Redesigning a minibinder for a MaoC-like domain protein

The target was a MaoC-like domain-containing protein from Pseudomonadota.

Target sequence: MDDILYFEDIEIGDSFAFGPLTLSREETIAFAAEFDPQPFHLSDEAAATTHFRTISASGWHTTALFMKMFVAEMRKQPGRQAASLGAMGVDELRWLRPVRPGDTLRGTNEVIDKKISQSRPEMGIVRNKVTLYNQKDEPVLTMCPIAMWRTRPA

Starting binder sequence: SSALEQAQNMIDWNLEKAGIPKDSPEAKKFYKEAEEFVKSGKAKDPSKKFFQKMMTAERISAIPNS

Predicted starting complex, target first:
């Protein structure tokens, strides 16, 4: 029985959930120190004089945590990612609400569009809508990741 | 490797979208950076891999095409 998910098997409207993941203070500081070392991502004292009020994760960190949760979920379904050729980028990224140490994130991925590449018909482009939520079910991030998938071999 | 192929697919797609030739000096820089990132072992961390791809995609989109 073939369980490989090819481009043709993906349907607009397909969706799944991923997470949870609880963000630690140590992770928040470590990511920011390396990739986005703005003071309000590094300490409560620095954040207190800003609109963040307390230490908050970099929006880039929150965006990257999507992939960590996504990969963990996909590992529960071996073989379903075998035809994936990876993410190409994201459209319409919005950081809707601060994410703070101790927050628990979860999210959903829904397929919103698919199109075969005219220049590379062995591949198709799948657009997704991702929403991340905190523990109060408030949206914290939306974006439209663009993924490439192999078409079914002849 | 699979990680390198994914990075190359991402660069190919973004360059085509931006109208930038793959043999241009700008393009060669991105392919070289992707190779070095994969060789460093950082691509084994899904968050770092995704972040590097996103930053590369944004940098390509910022290249003037006039």
């Amino acid at each position: 029985m073939d369980d490989i998910l090819y481009f043709e098997d993906i349907e607009i409207g397909d969706s799944f959930a991923f997470g949870p993941l609880t963000l630690s203070r140590e992770e928040t500081i470590a990511f920011a120190a390396e990739f986005d070392p703005q003071p309000f991502h590094l300490s409560d004292e620095a954040a207190a004089t800003t609109h963040f009020r307390t230490i908050s994760a970099s929006g880039w960190h929150t965006t990257a945590l999507f992939m960590k949760m996504f990969v963990a979920e996909m590992r529960k379904q071996p073989g379903r990612q075998a035809a994936s050729l990876g993410a190409m980028g994201v459209d319409e990224l919005r950081w809707l609400r601060p994410v703070r140490p101790g927050d628990t994130l979860r999210g959903t991925n829904e397929v919103i569009d698919k199109k075969i590449s005219q220049s590379r018909p062995e591949m198709g482009i799948v657009r997704n809508k991702v929403t991340l939520y905190n523990q109060k079910d408030e949206p914290v991030l939306t974006m439209c990741p663009i993924a490439m998938w192999r078409t079914r071999p002849a | 490797s699979s990680a390198l192929e994914q990075a190359q697919n991402m660069i190919d797609w973004n360059l085509e979208k931006a109208g930038i030739p793959k043999d241009s000096p700008e393009a060669k820089k991105f392919y070289k950076e992707a190779e070095e990132f994969v060789k460093s072992g950082k691509a084994k961390d899904p968050s770092k891999k995704f972040f590097q791809k996103m930053m590369t995609a944004e940098r390509i989109s910022a290249i003037p095409n006039s």

All the structures and binding outcomes that follow were predicted by computer rather than measured.

The first candidate carried F50Y, in the binder's third helix, where Phe50 lay against the target's Thr63, Phe66, Met67 and Ala87. It scored below the starting sequence, which remained the working design. The variant could not be placed on the target with confidence, so no contacts explained why an added hydroxyl was unhelpful in this sequence.

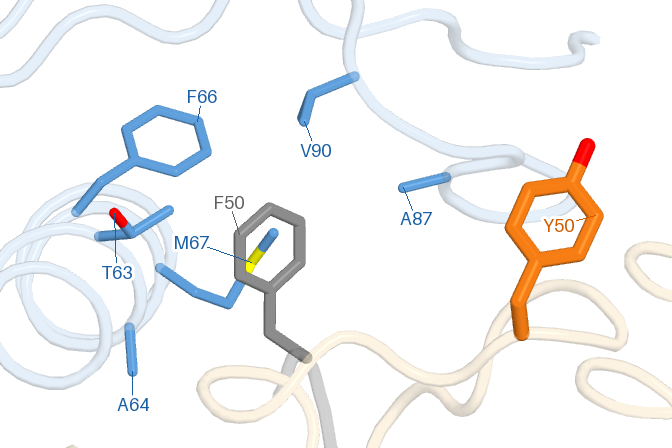
F50Y laid onto the earlier design's pose, with the old side chain in gray, the new one in orange and target residues, including Thr63, Phe66, Met67 and Ala87, in blue. Here and below, any dashes link polar atoms that lie close in one sampled model; the description keeps to bonds found in a majority of the models.

E16L put leucine in place of the binder's Glu16, a first-helix residue that hydrogen-bonded to the target's Ser119. Predicted affinity decreased, and Glu16 stayed. Leucine's side chain cannot make that hydrogen bond, which may have been the cost, but there was no reliable model of the complex to check against.

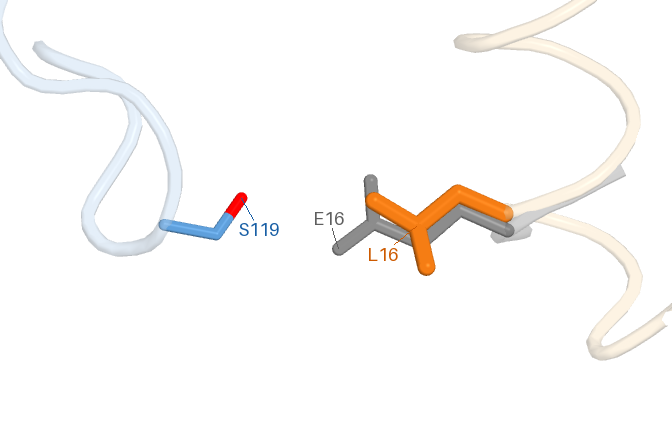
E16L laid onto the earlier design's pose, beside the target's Ser119.

The next candidate combined two replacements, D12E/K53M. Asp12, in the binder's first helix, had no consistent contact with the target, while Lys53, in the third, only grazed the target's Gly86 and Ala87. The pair scored far above the starting sequence and became the working design.

Glu12 formed a salt bridge with the target's Arg120, and Met53 settled against its Ala87 and Gly89. Elsewhere, the binder's Ser1 gained a hydrogen bond to the target backbone at Ser84, and its Trp13 and Pro46 reached the target's Ile125 and Met67, respectively. Glutamate's extra carbon probably brought its charge within range of the arginine, while methionine offered an uncharged cover for a stretch of small residues. Since the replacements came together, neither could be given the credit alone.

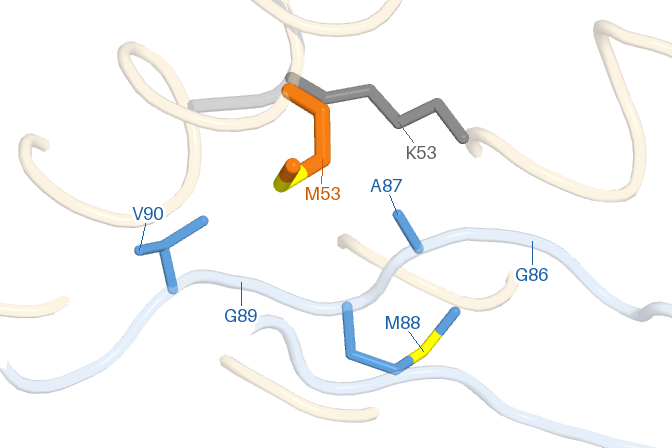
K53M beside the target strand and loop from Gly86 to Val90.

K17A shortened Lys17 in the binder's first helix. This lysine had formed a salt bridge with the target's Asp91 at the start, but had no persistent partner in the working design. The replacement was predicted to destabilize the complex severely and was dropped. No dependable binding arrangement emerged, and the working design's contacts did not explain so large a loss, though a looser attraction to Asp91 may have mattered.

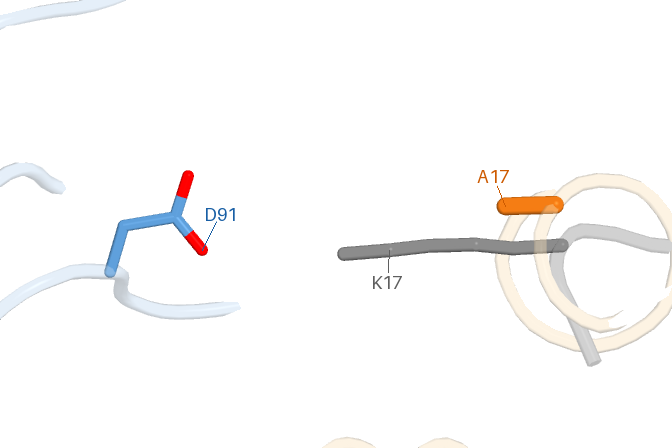
K17A with the target's Asp91.

K22P introduced proline into a binder loop, where Lys22 made no lasting contact with the target. The candidate scored about level with the working design and was not adopted. Pro22 stayed out of the interface as well. The binder's Glu16 gained a hydrogen bond to the target's Ser119, and its Lys48 a salt bridge to the target's Glu34, without any evident net benefit.

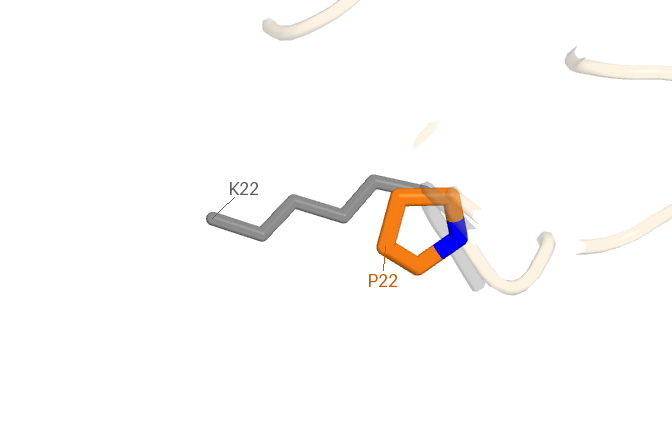
K22P, with no target residue near enough to be drawn.

S47E changed Ser47 in the binder's third helix, which rested on the target's Ala64 and hydrogen-bonded to its backbone. Predicted affinity increased, and the replacement joined the working design. Glu47 still touched Ala64, but now made its hydrogen bond with the target's His61. The longer side chain and its carboxylate likely reached a more favorable polar partner than serine could.

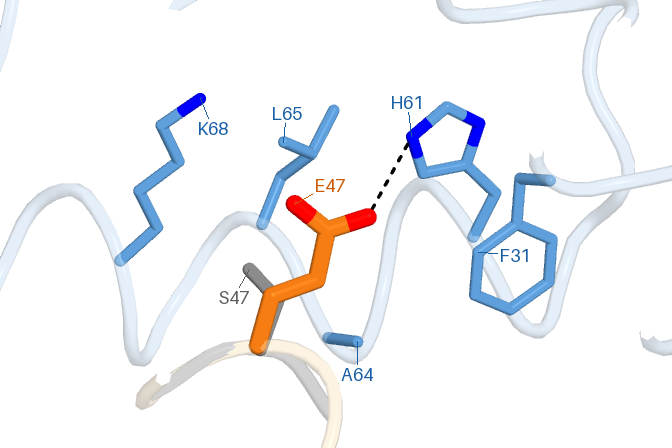
S47E among the target's Phe31, His61, Ala64, Leu65 and Lys68.

Farther along that helix, E58N removed the charge of the binder's Glu58, which only brushed the target's Trp60. The calculation showed no real preference, so Glu58 was retained. Asn58 made the same glancing contact, suggesting that the charge here contributed little.

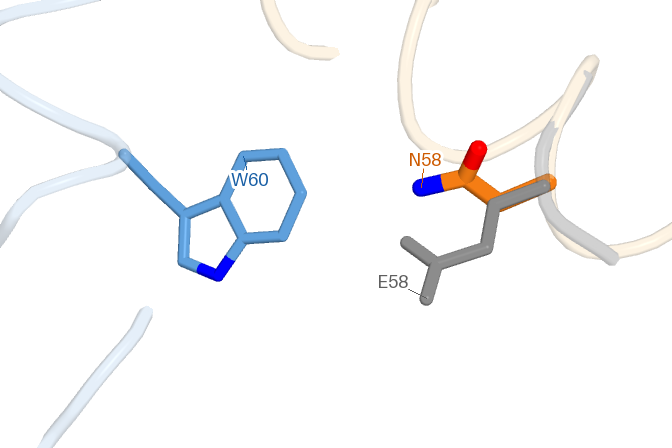
E58N next to the target's Trp60.

F50P exchanged the binder's Phe50 for proline. In the working design, its ring nestled among the target's Thr63, Phe66, Met67, Ala87 and Val90. This candidate underperformed by a wide margin in silico and was discarded, with no trustworthy placement on the target. Proline removes the aromatic surface and lacks the backbone hydrogen used in helical bonding, so both the packing and the third helix may have suffered.

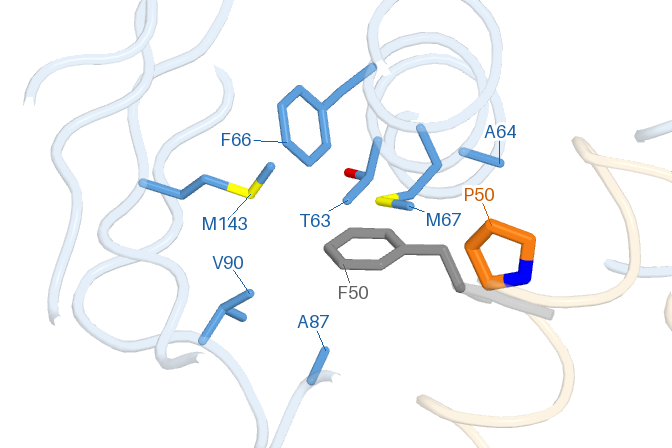
F50P with target residues including Thr63, Phe66, Met67, Ala87 and Val90.

K48F placed an aromatic ring in the binder's third helix, where Lys48 formed a salt bridge with the target's Glu34 and leaned on its Phe35. Predicted affinity was essentially unchanged, and the lysine stayed. Phe48 lay against the target's Phe31 and Phe35, so the aromatic packing may have roughly repaid the lost salt bridge.

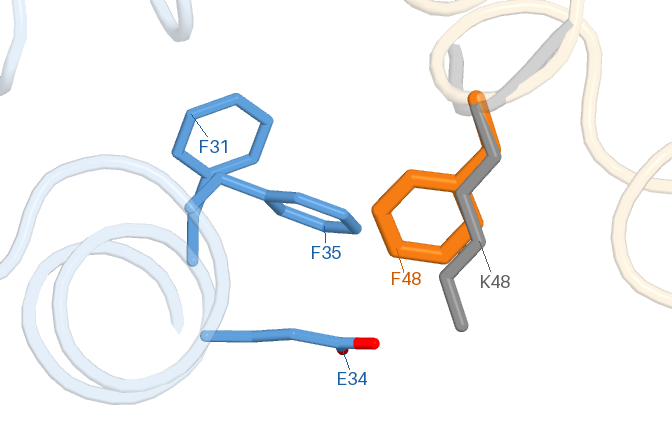
K48F beside the target's Phe31, Glu34 and Phe35.

E58M tried a flexible hydrophobic side chain in place of the binder's Glu58, still at the fringe of the target's Trp60. It performed about the same as the working design in silico and was not carried forward. Met58 did make fuller contact with Trp60, a reminder that an added contact need not improve a prediction.

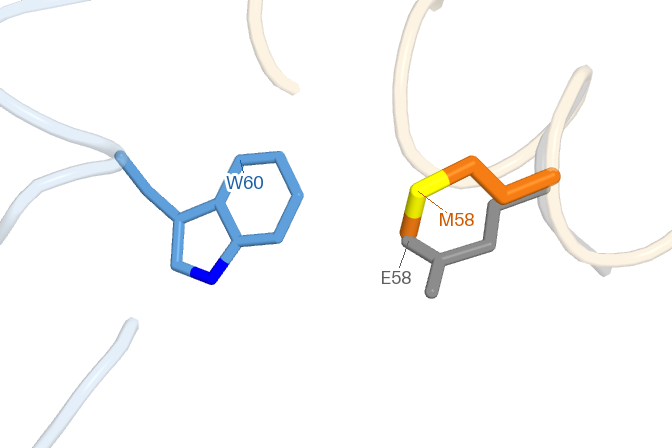
E58M next to the target's Trp60.

F50L substituted leucine for the binder's Phe50, the ring touching the target's Thr63, Phe66, Met67, Ala87 and Val90. It was strongly disfavored by the calculation, and the working design stood. Leu50 kept contact with Thr63 and Met67 but lost Phe66, Ala87 and Val90. Being hydrophobic was apparently not enough, as this patch seemed to need the reach and flat face of an aromatic ring.

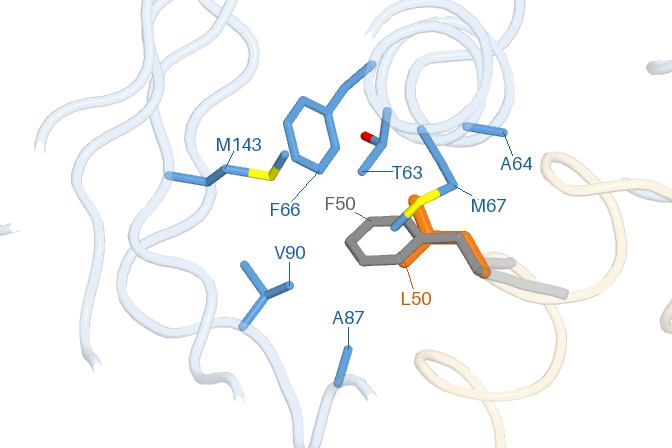
F50L with target residues including Thr63, Phe66, Met67, Ala87 and Val90.

N9E/N65F altered two binder asparagines. Asn9, in the first helix, hydrogen-bonded to the backbone of the target's Leu85 and touched its Met148, while Asn65, in the loop at the chain's end, had no regular target contact. The candidate scored below the working design and was set aside.

Glu9 lay against Leu85 and formed a salt bridge with the target's Arg120, but the backbone hydrogen bond was gone, and Phe65 found no stable partner. The binder's Phe50 gained contact with the target's Met143, whereas its Ser1, Gln6 and Met10 lost their respective contacts with the target's Ser84, Gly86 and Ala87. A loosened hold on that target loop was a plausible cause, although the two replacements were not tested separately.

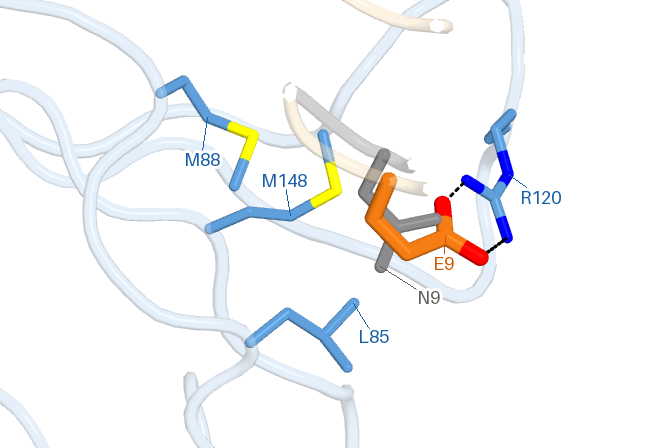
N9E among the target's Leu85, Met88, Arg120 and Met148.

F51S/M53F changed two residues of the binder's third helix. Phe51 sat against the target's Phe31, Phe35 and Trp60, and Met53 covered its Ala87, Met88 and Gly89. Predicted affinity decreased sharply, and neither replacement was kept. The binder's position on the target became uncertain. Serine may have left the aromatic cluster uncovered, the rigid Phe53 may have fitted poorly against the strand, or both.

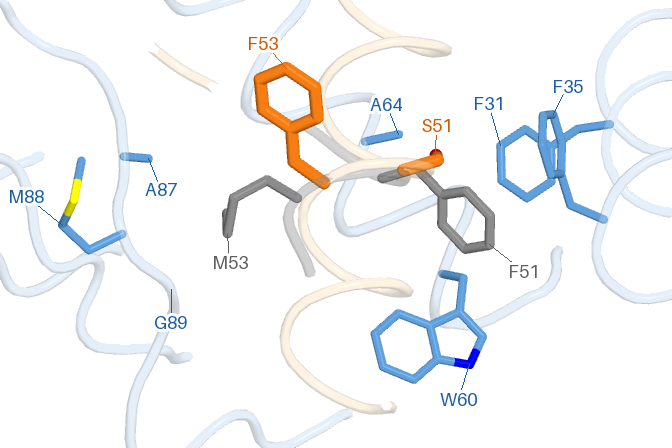
F51S/M53F with target residues including Phe31, Phe35, Trp60, Ala87, Met88 and Gly89.

P46A/E58M also lay within the binder's third helix, where Pro46 contacted the target's Met67 and Val71, and Glu58 skimmed its Trp60. The pair was predicted to destabilize the complex greatly and was rejected. Ala46 made no sustained target contact, while Met58 rested on Trp60. The binder's Ser1 and Met10 also lost their contacts with the target's Ser84 and Ala87. Because E58M alone had been neutral in the same working design, P46A was the likely cause, perhaps through loss of the proline ring's packing or its restraint on the backbone.

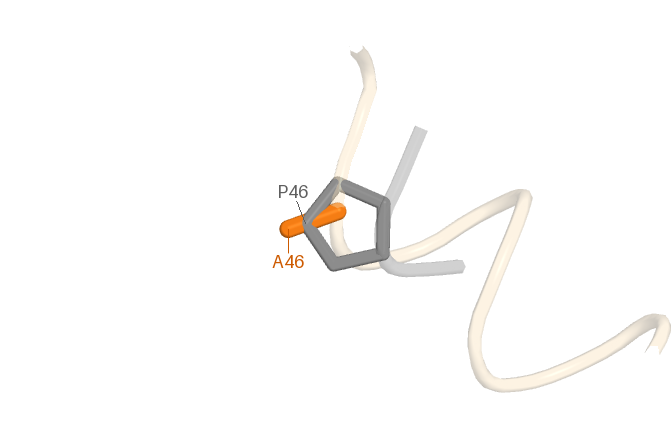
P46A, with the old binder laid onto the new pose and no target residue near enough to be drawn.

F50Y was then made in the working design containing D12E/S47E/K53M, where the binder's Phe50 touched the target's Thr63, Phe66, Met67, Ala87 and Val90. The candidate outperformed the working design in silico and took its place. Tyr50 gave up Thr63 but held Phe66, Met67, Ala87 and Val90, preserving the aromatic reach that leucine had lacked.

No hydrogen bond from the hydroxyl to the target appeared, so the contacts did not explain the gain. The same replacement had been disfavored in the starting sequence, and the intervening changes may have seated the binder in a way that accommodated tyrosine.

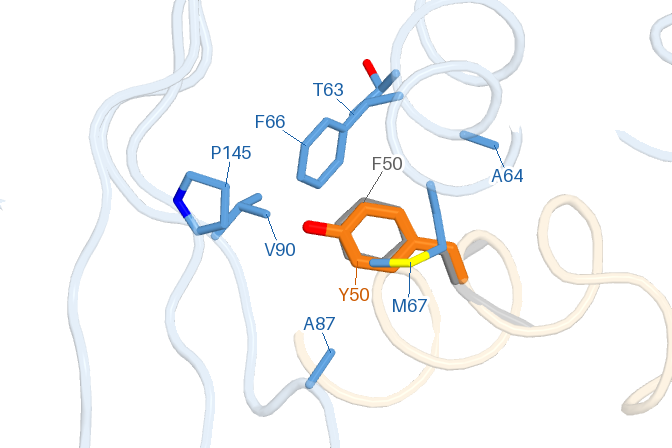
F50Y with target residues including Phe66, Met67, Ala87, Val90 and Pro145.

E47M/F51M brought two methionines into the binder's third helix. Glu47 hydrogen-bonded to the target's His61 and lay against its Ala64 and Leu65, while Phe51 met its Phe31, Phe35 and Trp60. Predicted affinity held about steady, and the working design was left as it was.

Met47 lost the hydrogen bond but spread across the target's Phe31, Ala64, Leu65 and Lys68, and Met51 kept the aromatic partners and added Ala64. Meanwhile, the binder's Lys42 lost a salt bridge to the target's Glu34, and its Pro46 and Met55 parted from the target's Met67 and Trp60, respectively. The gains and losses probably offset each other.

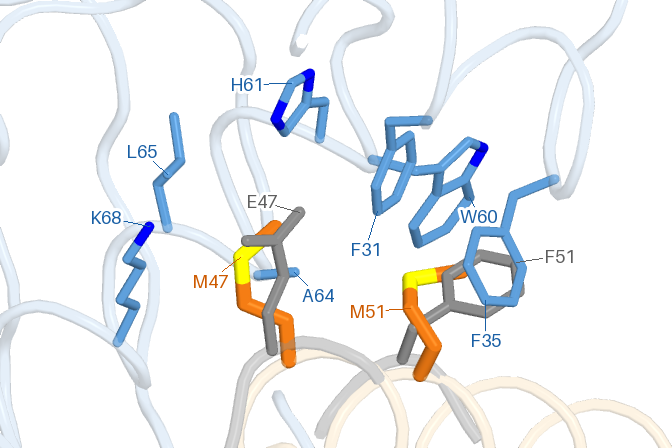
E47M/F51M among the target's Phe31, Phe35, Trp60, His61, Ala64, Leu65 and Lys68.

The best design overall carried D12E/S47E/F50Y/K53M. It scored far above the starting sequence, and its interface was predicted with confidence.

Final binder sequence: SSALEQAQNMIEWNLEKAGIPKDSPEAKKFYKEAEEFVKSGKAKDPEKKYFQMMMTAERISAIPNS

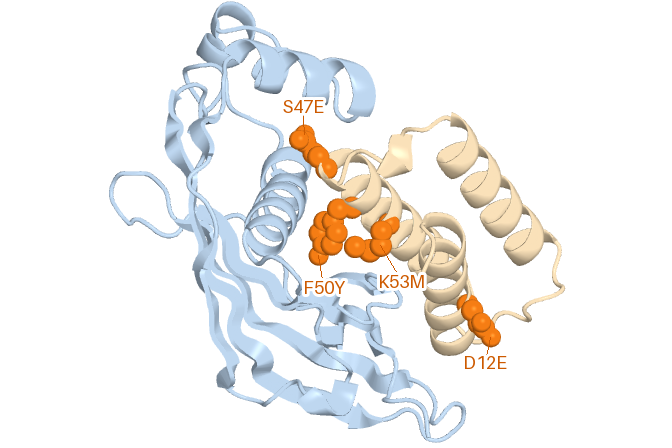
The whole final complex, with the target in pale blue, the binder in pale orange and the side chains that differ from the start as orange spheres.

Against this target, the predictions favored a largely hydrophobic face on the binder's third helix. Position 50 needed an aromatic ring for the target's Phe66, Met67, Ala87 and Val90, with tyrosine preferred only once the other retained replacements were present. Position 51 seemed to need a sizable hydrophobic side chain for the target's Phe31, Phe35 and Trp60, either phenylalanine or, alongside Met47, methionine. Around them, the favored binder had Pro46 against the target's Met67 and Val71, Met53 over its Ala87 to Gly89, and the untested Met54 and Met55 on its Trp60.

In the first helix, the favored design used Asn9 and Asn14 to hydrogen-bond to the target backbone and Met10 and Trp13 to pack around the target's Met88, though of these only Asn9 was varied. The calculation also favored keeping the binder's Lys17, placing glutamate at position 47 toward the target's His61 and, together with Met53, placing glutamate at position 12 toward the target's Arg120. Binder positions 22, 48 and 58 tolerated the single replacements tried but gained nothing. The predictions argued against leucine or proline at position 50, leucine at 16, alanine at 17 and probably at 46, and the pairs N9E/N65F and F51S/M53F.